Reading a helical surface: a nanobody against a DUF1330 protein

The surface covered here is mostly helical, a strip where leucines and a tyrosine sit among small polar residues, with an acidic residue near one edge. It belongs to a DUF1330 domain-containing protein from Tritonibacter litoralis. The binder is a nanobody, which reaches the strip with its three variable loops (CDR1, CDR2 and CDR3) and part of its framework. All structures and outcomes below are computed, not measured, so whether any of these designs really binds is unknown.

Target sequence: MPVTVMAVTSVNEENPEALSTYLYLTTPLIHQAGGRVVRSYTVKHSLEGGDQAQTVTLIEYPSQDVVDRLFNSSEYAAIRPIREQAFCNYQVSIVE

Starting nanobody sequence: QVQLVESGGGLVQAGGSLRLSCAASGYTGGIRTMGWFRQAPGKEREGVAAMTSSSGTPLYADSVKGRFTISRDKGKNTVYLQMDSLKPEDTATYYCAALVERGALDVSLHWGQGTQVTVSS

Predicted complex (target, then binder):
Amino acid sequence: MPVTVMAVTSVNEENPEALSTYLYLTTPLIHQAGGRVVRSYTVKHSLEGGDQAQTVTLIEYPSQDVVDRLFNSSEYAAIRPIREQAFCNYQVSIVE
Amino acid sequence: QVQLVESGGGLVQAGGSLRLSCAASGYTGGIRTMGWFRQAPGKEREGVAAMTSSSGTPLYADSVKGRFTISRDKGKNTVYLQMDSLKPEDTATYYCAALVERGALDVSLHWGQGTQVTVSS
Repeated sequence: MPVTVMAVTSVNEENPEALSTYLYLTTPLIHQAGGRVVRSYTVKHSLEGGDQAQTVTLIEYPSQDVVDRLFNSSEYAAIRPIREQAFCNYQVSIVE
Repeated sequence: QVQLVESGGGLVQAGGSLRLSCAASGYTGGIRTMGWFRQAPGKEREGVAAMTSSSGTPLYADSVKGRFTISRDKGKNTVYLQMDSLKPEDTATYYCAALVERGALDVSLHWGQGTQVTVSS
């Protein structure tokens, strides 16, 4: 049963190289798990709650099992330090 | 259509050198990152080297540091891999990889067809 993962992120504009490294390291892992980006949005401006530079990315995977294996993998764990440098805010969730 | 064209693979004796190249075309957005992966028979594909931008800091796998040098041509979106002091363990199919921007944090990953590198002892 397909599963959708939602990432809500705010990029750390002071470290753009970290973002590029993060994407380079994570994108092959997402592909190997069968994930694909189905939709991506960037906040143009906020209607309420103040302006926040955020991106919402929706990635569909074939099953819960592949998501669990990806996020629990040692390869992903090794990327977490660069992820922390790439984003000021990072939230990732399974959605329905 | 994004296309990645590799060249420069071949057979070489241990201790020798090869230079791989990969040229990107057909992209509509910017290329964020170009780099090289490799895959030996029966093993998983692994990262070798990457340039995160045309002037960014190179990233290398520990197994190739000091022996391999990646570079990128600013005007042509061509990436090169200079491989020196080659070892039999470097034998693999080498794949060019590119992340092409499509929107904010929306990147597409593209692979070349691969070029064989064989290092004999």

Residues are numbered sequentially along each chain. In the starting model, the binder's L99, L105 and L109 in CDR3 and L59 in CDR2 meet mainly nonpolar target surface. R32 and T52 lie over the target's S20, while T57 hydrogen-bonds to its E17. Each step is compared with the baseline, the best design so far.

The first step combines L59->Q in CDR2 with L105->I in CDR3. L59 rests against the target's L25, and L105 touches its V11, L19 and T55. Together the replacements are predicted to be deleterious. Neither new side chain is placed reliably by the model, so there are no new contacts to trust. Polar glutamine probably suits the L25 surface less well than leucine, but the pair cannot be separated. The baseline stays.

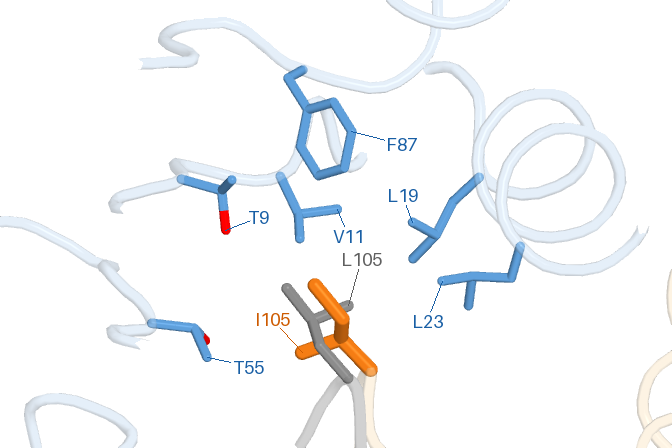
Close-up of L105->I, with the old side chain gray, the new one orange and target residues including V11, L19 and T55 blue. These views use one predicted model apiece and draw its polar contacts as dashes; some don't hold up in repeat predictions, and the text doesn't count them.

Next comes T52->N in CDR2, where the threonine touches the target's S20 and T21. Computed binding goes up, and N52 joins the baseline. The asparagine hydrogen-bonds to the target's E17 and still touches S20, and nearby S55 gains a hydrogen bond to E17 too. Two backbone hydrogen bonds, from A49 and T57, disappear. A likely reason is that a longer polar side chain can engage the acidic residue.

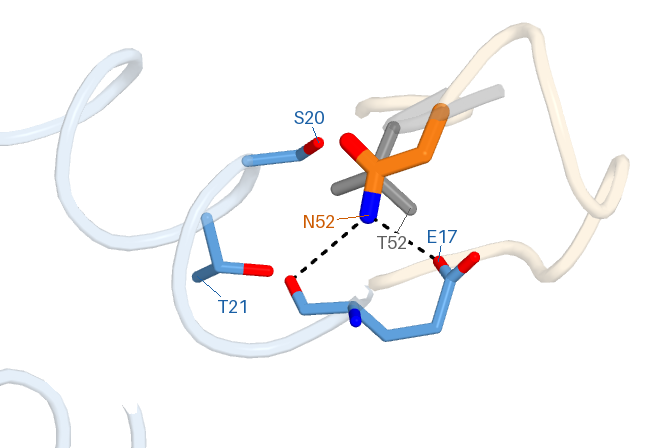
Close-up of T52->N beside the target's E17, S20 and T21.

The following step is V107->F in CDR3. The valine touches the target's T27. Predicted affinity is much lower, and the baseline is unchanged. The model gives no dependable position for the phenylalanine, so the contacts cannot say why.

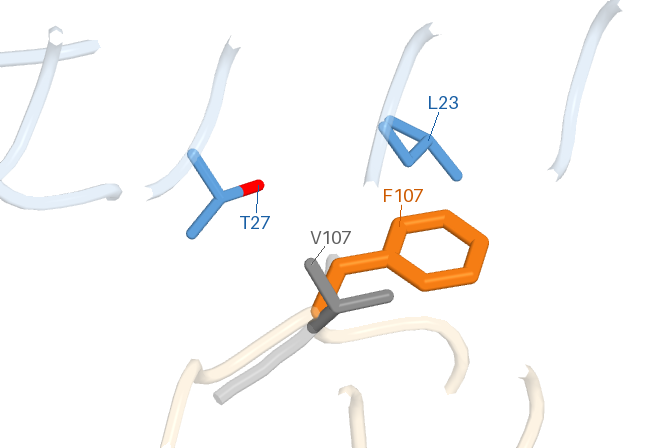
Close-up of V107->F, laid onto the earlier design's pose, with the target's L23 and T27.

The same V107->F is then paired with A104->L, also in CDR3. A104 lies only at the fringe of the target's S40, T42 and T55, and V107 still meets T27. The pair is computed to be strongly unfavorable, and neither edit is kept. Both new side chains lack a trustworthy placement. Since V107->F alone fares similarly on this baseline, the result says little about leucine at 104.

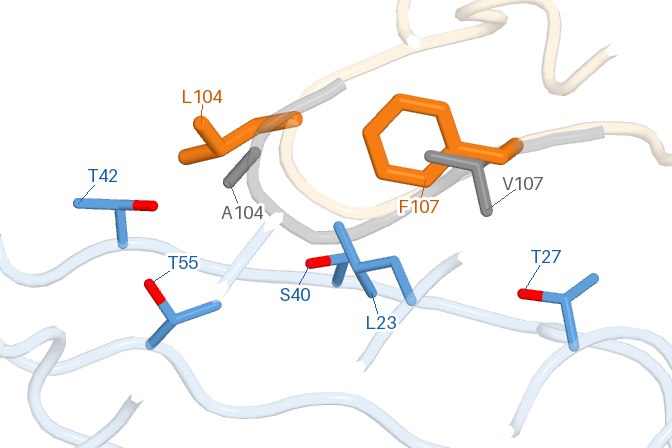
Close-up of V107->F and A104->L, with target residues L23, T27, S40, T42 and T55.

At L59, now modeled against the target's T21, the next replacement is L59->M. It is predicted to be neutral, so L59 remains. The methionine keeps T21 and adds contact with Y24, while T57 gains contact with E17 and S55 loses its packing there. Both side chains are nonpolar and similar in size, which may be why the exchange costs nothing.

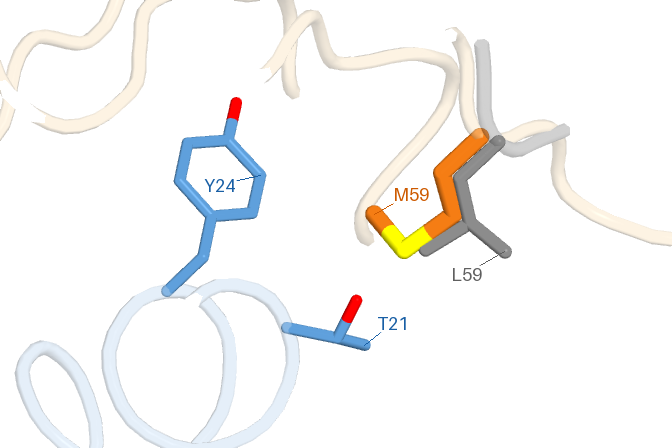
Close-up of L59->M near the target's T21 and Y24.

Another pair brings together P58->T in CDR2 and V107->F in CDR3. P58 has no lasting contact with the target, and V107 touches its T27. Computed binding goes down sharply, and the baseline holds. Again neither new residue is positioned with confidence. V107->F alone is already this unfavorable here, so threonine at 58 cannot be judged.

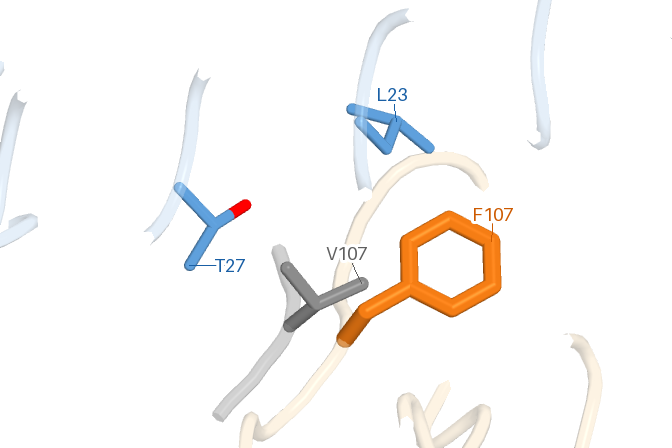
Close-up of V107->F, from the step that also carries P58->T, with the target's L23 and T27.

Position 52 returns with N52->E. The asparagine hydrogen-bonds to the target's E17 and touches both E17 and S20. The glutamate is predicted to be deleterious, and N52 stays. E52 hydrogen-bonds to S20 but no longer touches E17, and new contacts from R32, T57 and L105 do not make up the difference. The likely problem is charge: two acidic side chains repel each other.

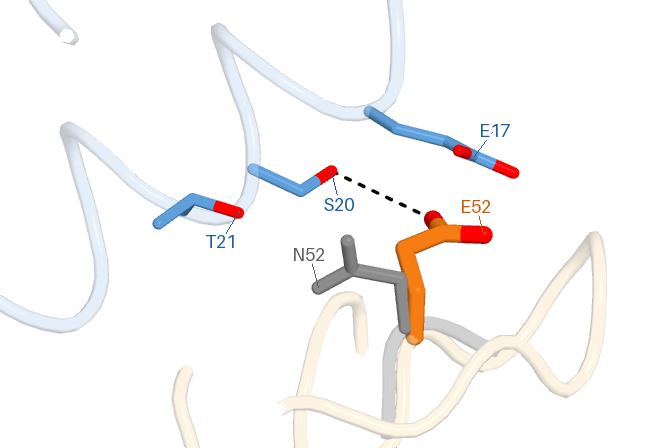
Close-up of N52->E, with the target's E17, S20 and T21.

Now G35->Y in CDR1 is joined with L99->G in CDR3. G35 just grazes the target's Y24, whereas L99 packs against L23, Y24 and T27. Predicted affinity is lower, and both original residues remain. Y35 reaches L23 and Y24, but G99 touches nothing steadily, and the whole pose shifts, with R32 losing its contacts to S20 and L23. Losing the leucine's nonpolar side chain may be part of the cost, though the pair leaves this unproven.

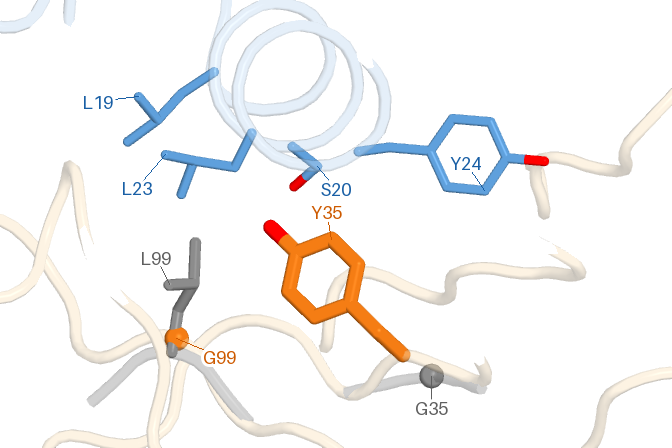
Close-up of G35->Y and L99->G, with the old binder laid onto the new pose and the target's L19, S20, L23 and Y24.

The next pair is T33->M in CDR1 and D106->M in CDR3. T33 touches the target's Y24, and D106 lies against its V37. Computed binding goes up, and both methionines enter the baseline. M33 now covers S20, T21 and Y24, while M106 has only a marginal contact with S40. G35 gains a backbone hydrogen bond to Y24, although R32 and N52 lose hydrogen bonds to S20 and E17. The larger nonpolar side chain at 33 plausibly helps, but the gain belongs to the pair.

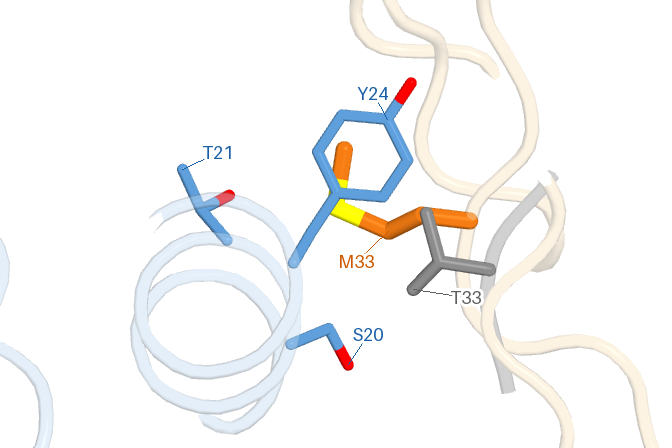
Close-up of T33->M over the target's S20, T21 and Y24.

G35->R is then combined with L109->F in CDR3. G35 makes its backbone hydrogen bond to the target's Y24, and L109 packs against Y24, T27 and P28. The pair is computed to be strongly unfavorable, leaving the baseline as it was. Neither new side chain has a reliable modeled position. Both are larger than what they replace, which may crowd this area, but the step cannot show which one matters more.

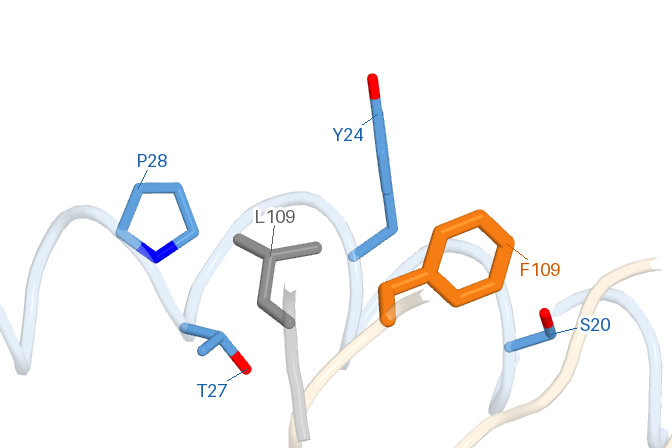
Close-up of L109->F, with the target's S20, Y24, T27 and P28.

Here A104->L is tried by itself. In the current baseline, A104 has no steady contact with the target. The replacement is predicted to be neutral and is not carried forward. L104 touches the target's V11, and T57 gains contact with E17. The added nonpolar contact apparently brings too little to change the prediction.

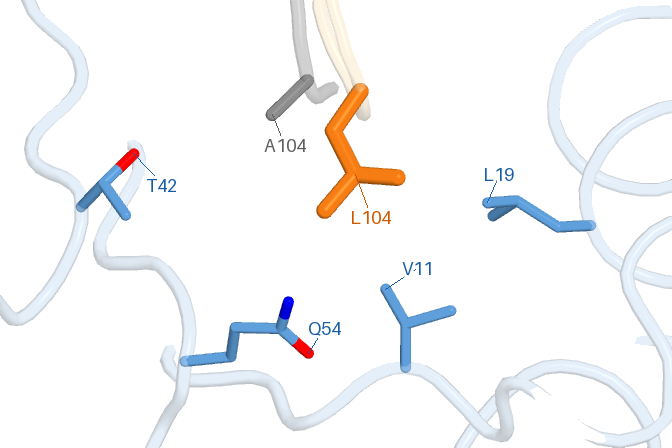
Close-up of A104->L, with the target's V11, L19, T42 and Q54.

Two CDR3 replacements follow, A97->G and L105->I. A97 packs against the target's Y24, while L105 only lightly meets V11 and T55. Computed binding goes down sharply, and both are dropped. I105 touches L19 and T55, and R32 regains a hydrogen bond to S20. Yet G97 touches nothing steadily, the backbone hydrogen bonds from G35 and W36 to Y24 vanish, and W111 leaves P28. This loosened hold around Y24 is a plausible cause, whichever edit brings it about.

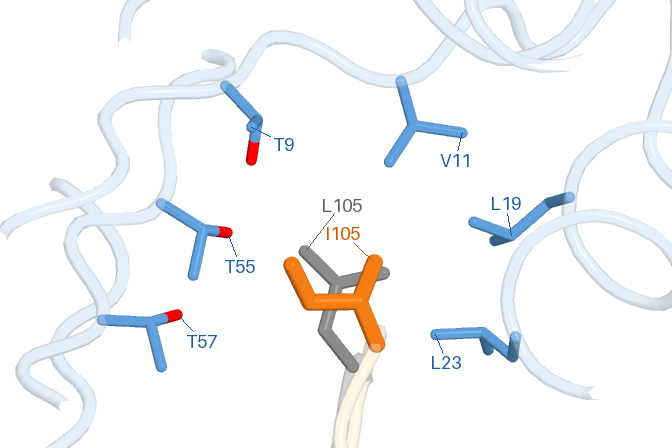
Close-up of L105->I, from the step that also carries A97->G, with target residues including V11, L19 and T55.

S55->H in CDR2 is next, together with L105->F. S55 hydrogen-bonds to the target's E17, and L105 has slight contact with V11 and T55. The pair is predicted to be highly deleterious, so the baseline stands. H55 is left with a faint touch on E17, F105 has no steady contact, and M33 loses S20. S54 does pick up a hydrogen bond to E17. Losing the serine's hydrogen bond may contribute, but the two edits remain entangled.

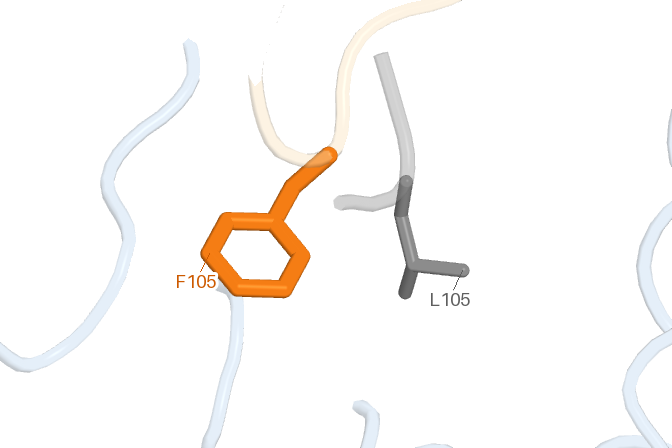
Close-up of L105->F, with the old binder laid onto the new pose and no target residue near enough to draw.

A further pair is T57->S in CDR2 and L105->Y in CDR3. T57 brushes the target's E17, and L105 lightly meets V11 and T55. The outcome is predicted to be neutral, and the baseline does not change. S57 keeps the same faint contact, Y105 has no steady one, and M33 loses S20 while R45 gains a backbone hydrogen bond to Q32. Serine retains threonine's hydroxyl group, which may explain why position 57 tolerates it.

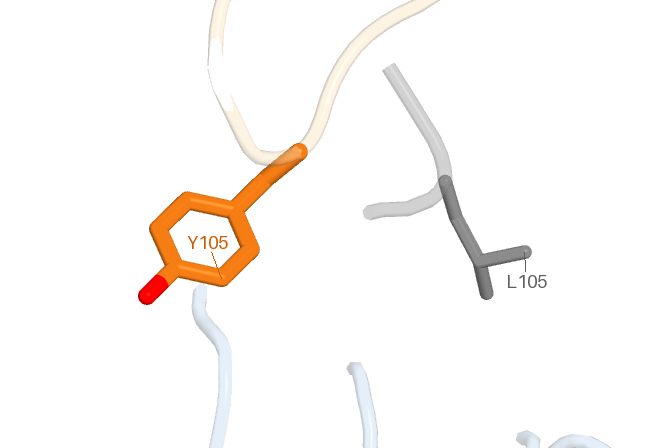
Close-up of L105->Y, with the old binder laid onto the new pose and no target residue near enough to draw.

G30->S in CDR1 is now paired with V107->F. G30 has no steady contact with the target, and V107 packs against its L23. This time predicted affinity is higher, and both replacements join the baseline. F107 spans L19 and L23, L59 regains L25, and S30 still touches nothing steadily. A large aromatic side chain suits two leucines, so F107 is the likelier contributor. The same phenylalanine was unfavorable before M33 and M106 were present; whether they or S30 make the difference is not resolved.

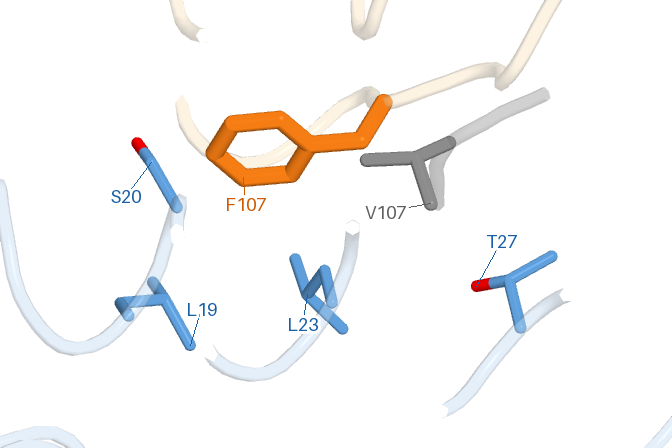
Close-up of V107->F, with the target's L19, S20, L23 and T27.

S55->E tests the contact with E17 again, replacing a serine that hydrogen-bonds to that target residue. It is computed to be strongly unfavorable, and S55 remains. The glutamate cannot be placed with confidence. Repulsion between like charges is the probable reason.

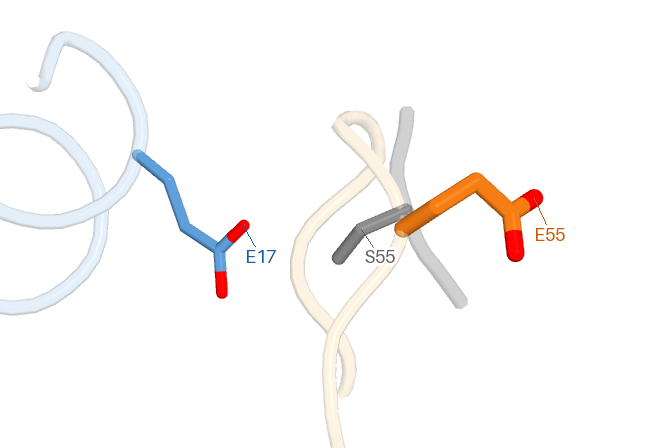
Close-up of S55->E, laid onto the earlier design's pose, beside the target's E17.

At position 109, L109->V replaces a leucine that packs against the target's Y24, T27 and P28. Computed binding goes down, and the leucine is retained. V109 keeps only T27. Valine is shorter, so it probably covers too little of this nonpolar patch.

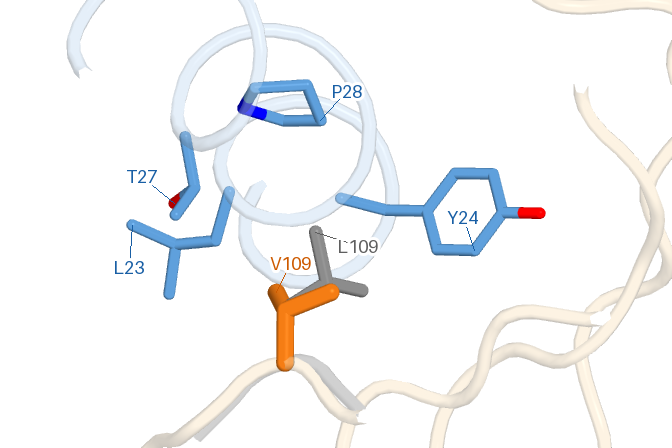
Close-up of L109->V, with the target's L23, Y24, T27 and P28.

M33->T is combined with A104->L. M33 covers the target's S20, T21 and Y24, while A104 has no steady contact. Predicted affinity is much lower, and the baseline is kept. T33 hydrogen-bonds to S20 and still touches Y24, N52 gains hydrogen bonds to S20 and T21, and L104 touches nothing steadily. The added hydrogen bonds evidently do not offset the change; lost nonpolar cover at 33 is a reasonable suspect.

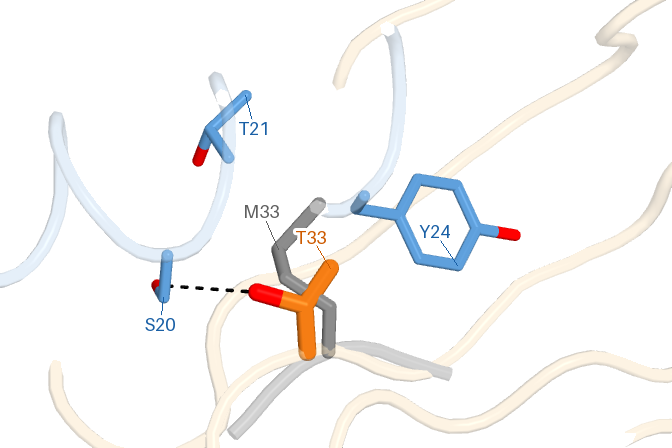
Close-up of M33->T, with the target's S20, T21 and Y24.

The last step joins M34->R in CDR1 with A104->L. M34 barely reaches the target's Y24, and A104 has no steady contact. The pair is predicted to be deleterious and is not adopted. R34 reaches Y24 no better, L104 adds nothing steady, and L59 loses L25. Placing a charge where a nonpolar side chain sat may be the trouble, but the contacts do not settle it.

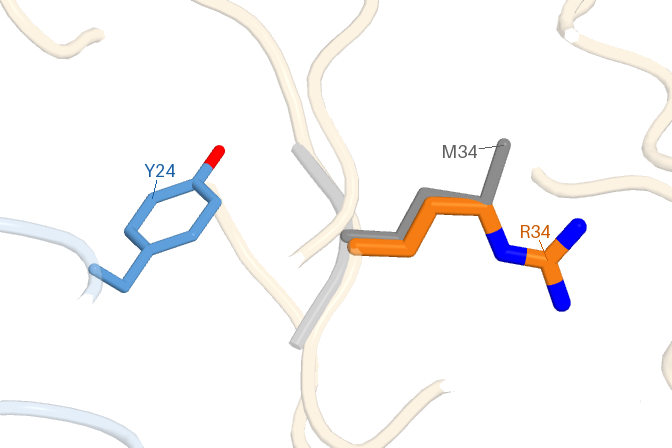
Close-up of M34->R near the target's Y24.

The overall best is therefore the baseline set by G30->S+V107->F. It differs from the start by G30->S, T33->M, T52->N, D106->M and V107->F, and its predicted affinity is far higher than the starting design's.

Final nanobody sequence: QVQLVESGGGLVQAGGSLRLSCAASGYTGSIRMMGWFRQAPGKEREGVAAMNSSSGTPLYADSVKGRFTISRDKGKNTVYLQMDSLKPEDTATYYCAALVERGALMFSLHWGQGTQVTVSS

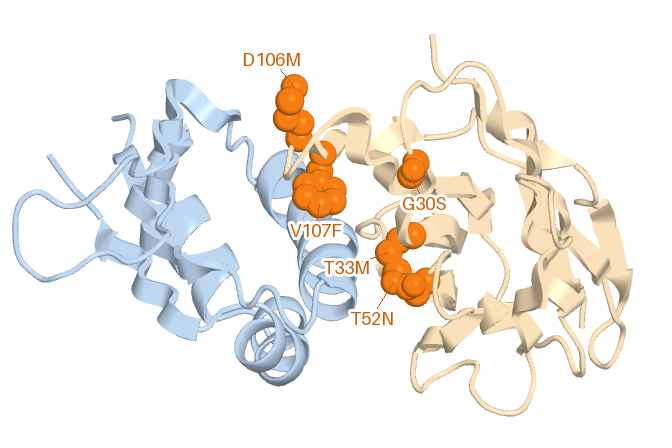
The whole final complex, with the target pale blue, the binder pale orange and the side chains that differ from the start shown as orange spheres.

What the predictions favor is a nonpolar center with a small, uncharged polar edge. The center lies around the target's Y24, where the binder's M33, A50, A97 and L109 gather and G35 and W36 add backbone hydrogen bonds. Position 33 seems to want a large nonpolar side chain: methionine arrives with a gain and its removal accompanies a large loss, though another edit is present both times. Position 109 wants leucine's reach, since valine alone is unfavorable. L99 and A97 look worth keeping, but their glycine replacements were tried only in pairs.

Along the target's L19 and L23, phenylalanine at 107 fits the final design, yet it fails in the earlier background, so it should be treated as dependent on its surroundings. At 59, leucine or methionine serves beside L25 and T21, while glutamine is doubtful.

Near the target's E17, the binder needs small or medium polar side chains without negative charge. Asparagine at 52 and serine at 55 suit it, and glutamate at either position is predicted to be deleterious. N52 still touches E17 in the final model, but the hydrogen bond there comes from S55.

Elsewhere, the predictions offer less guidance. Leucine at 104 is neutral alone, and tyrosine at 105 is tolerated alongside T57->S. The arginines at 34 and 35 appear only in unfavorable pairs, so charge facing Y24 is best avoided, with that doubt attached. The broader lesson is to fill the nonpolar center, keep negative charge away from E17, and retest a promising side chain when its neighbors change.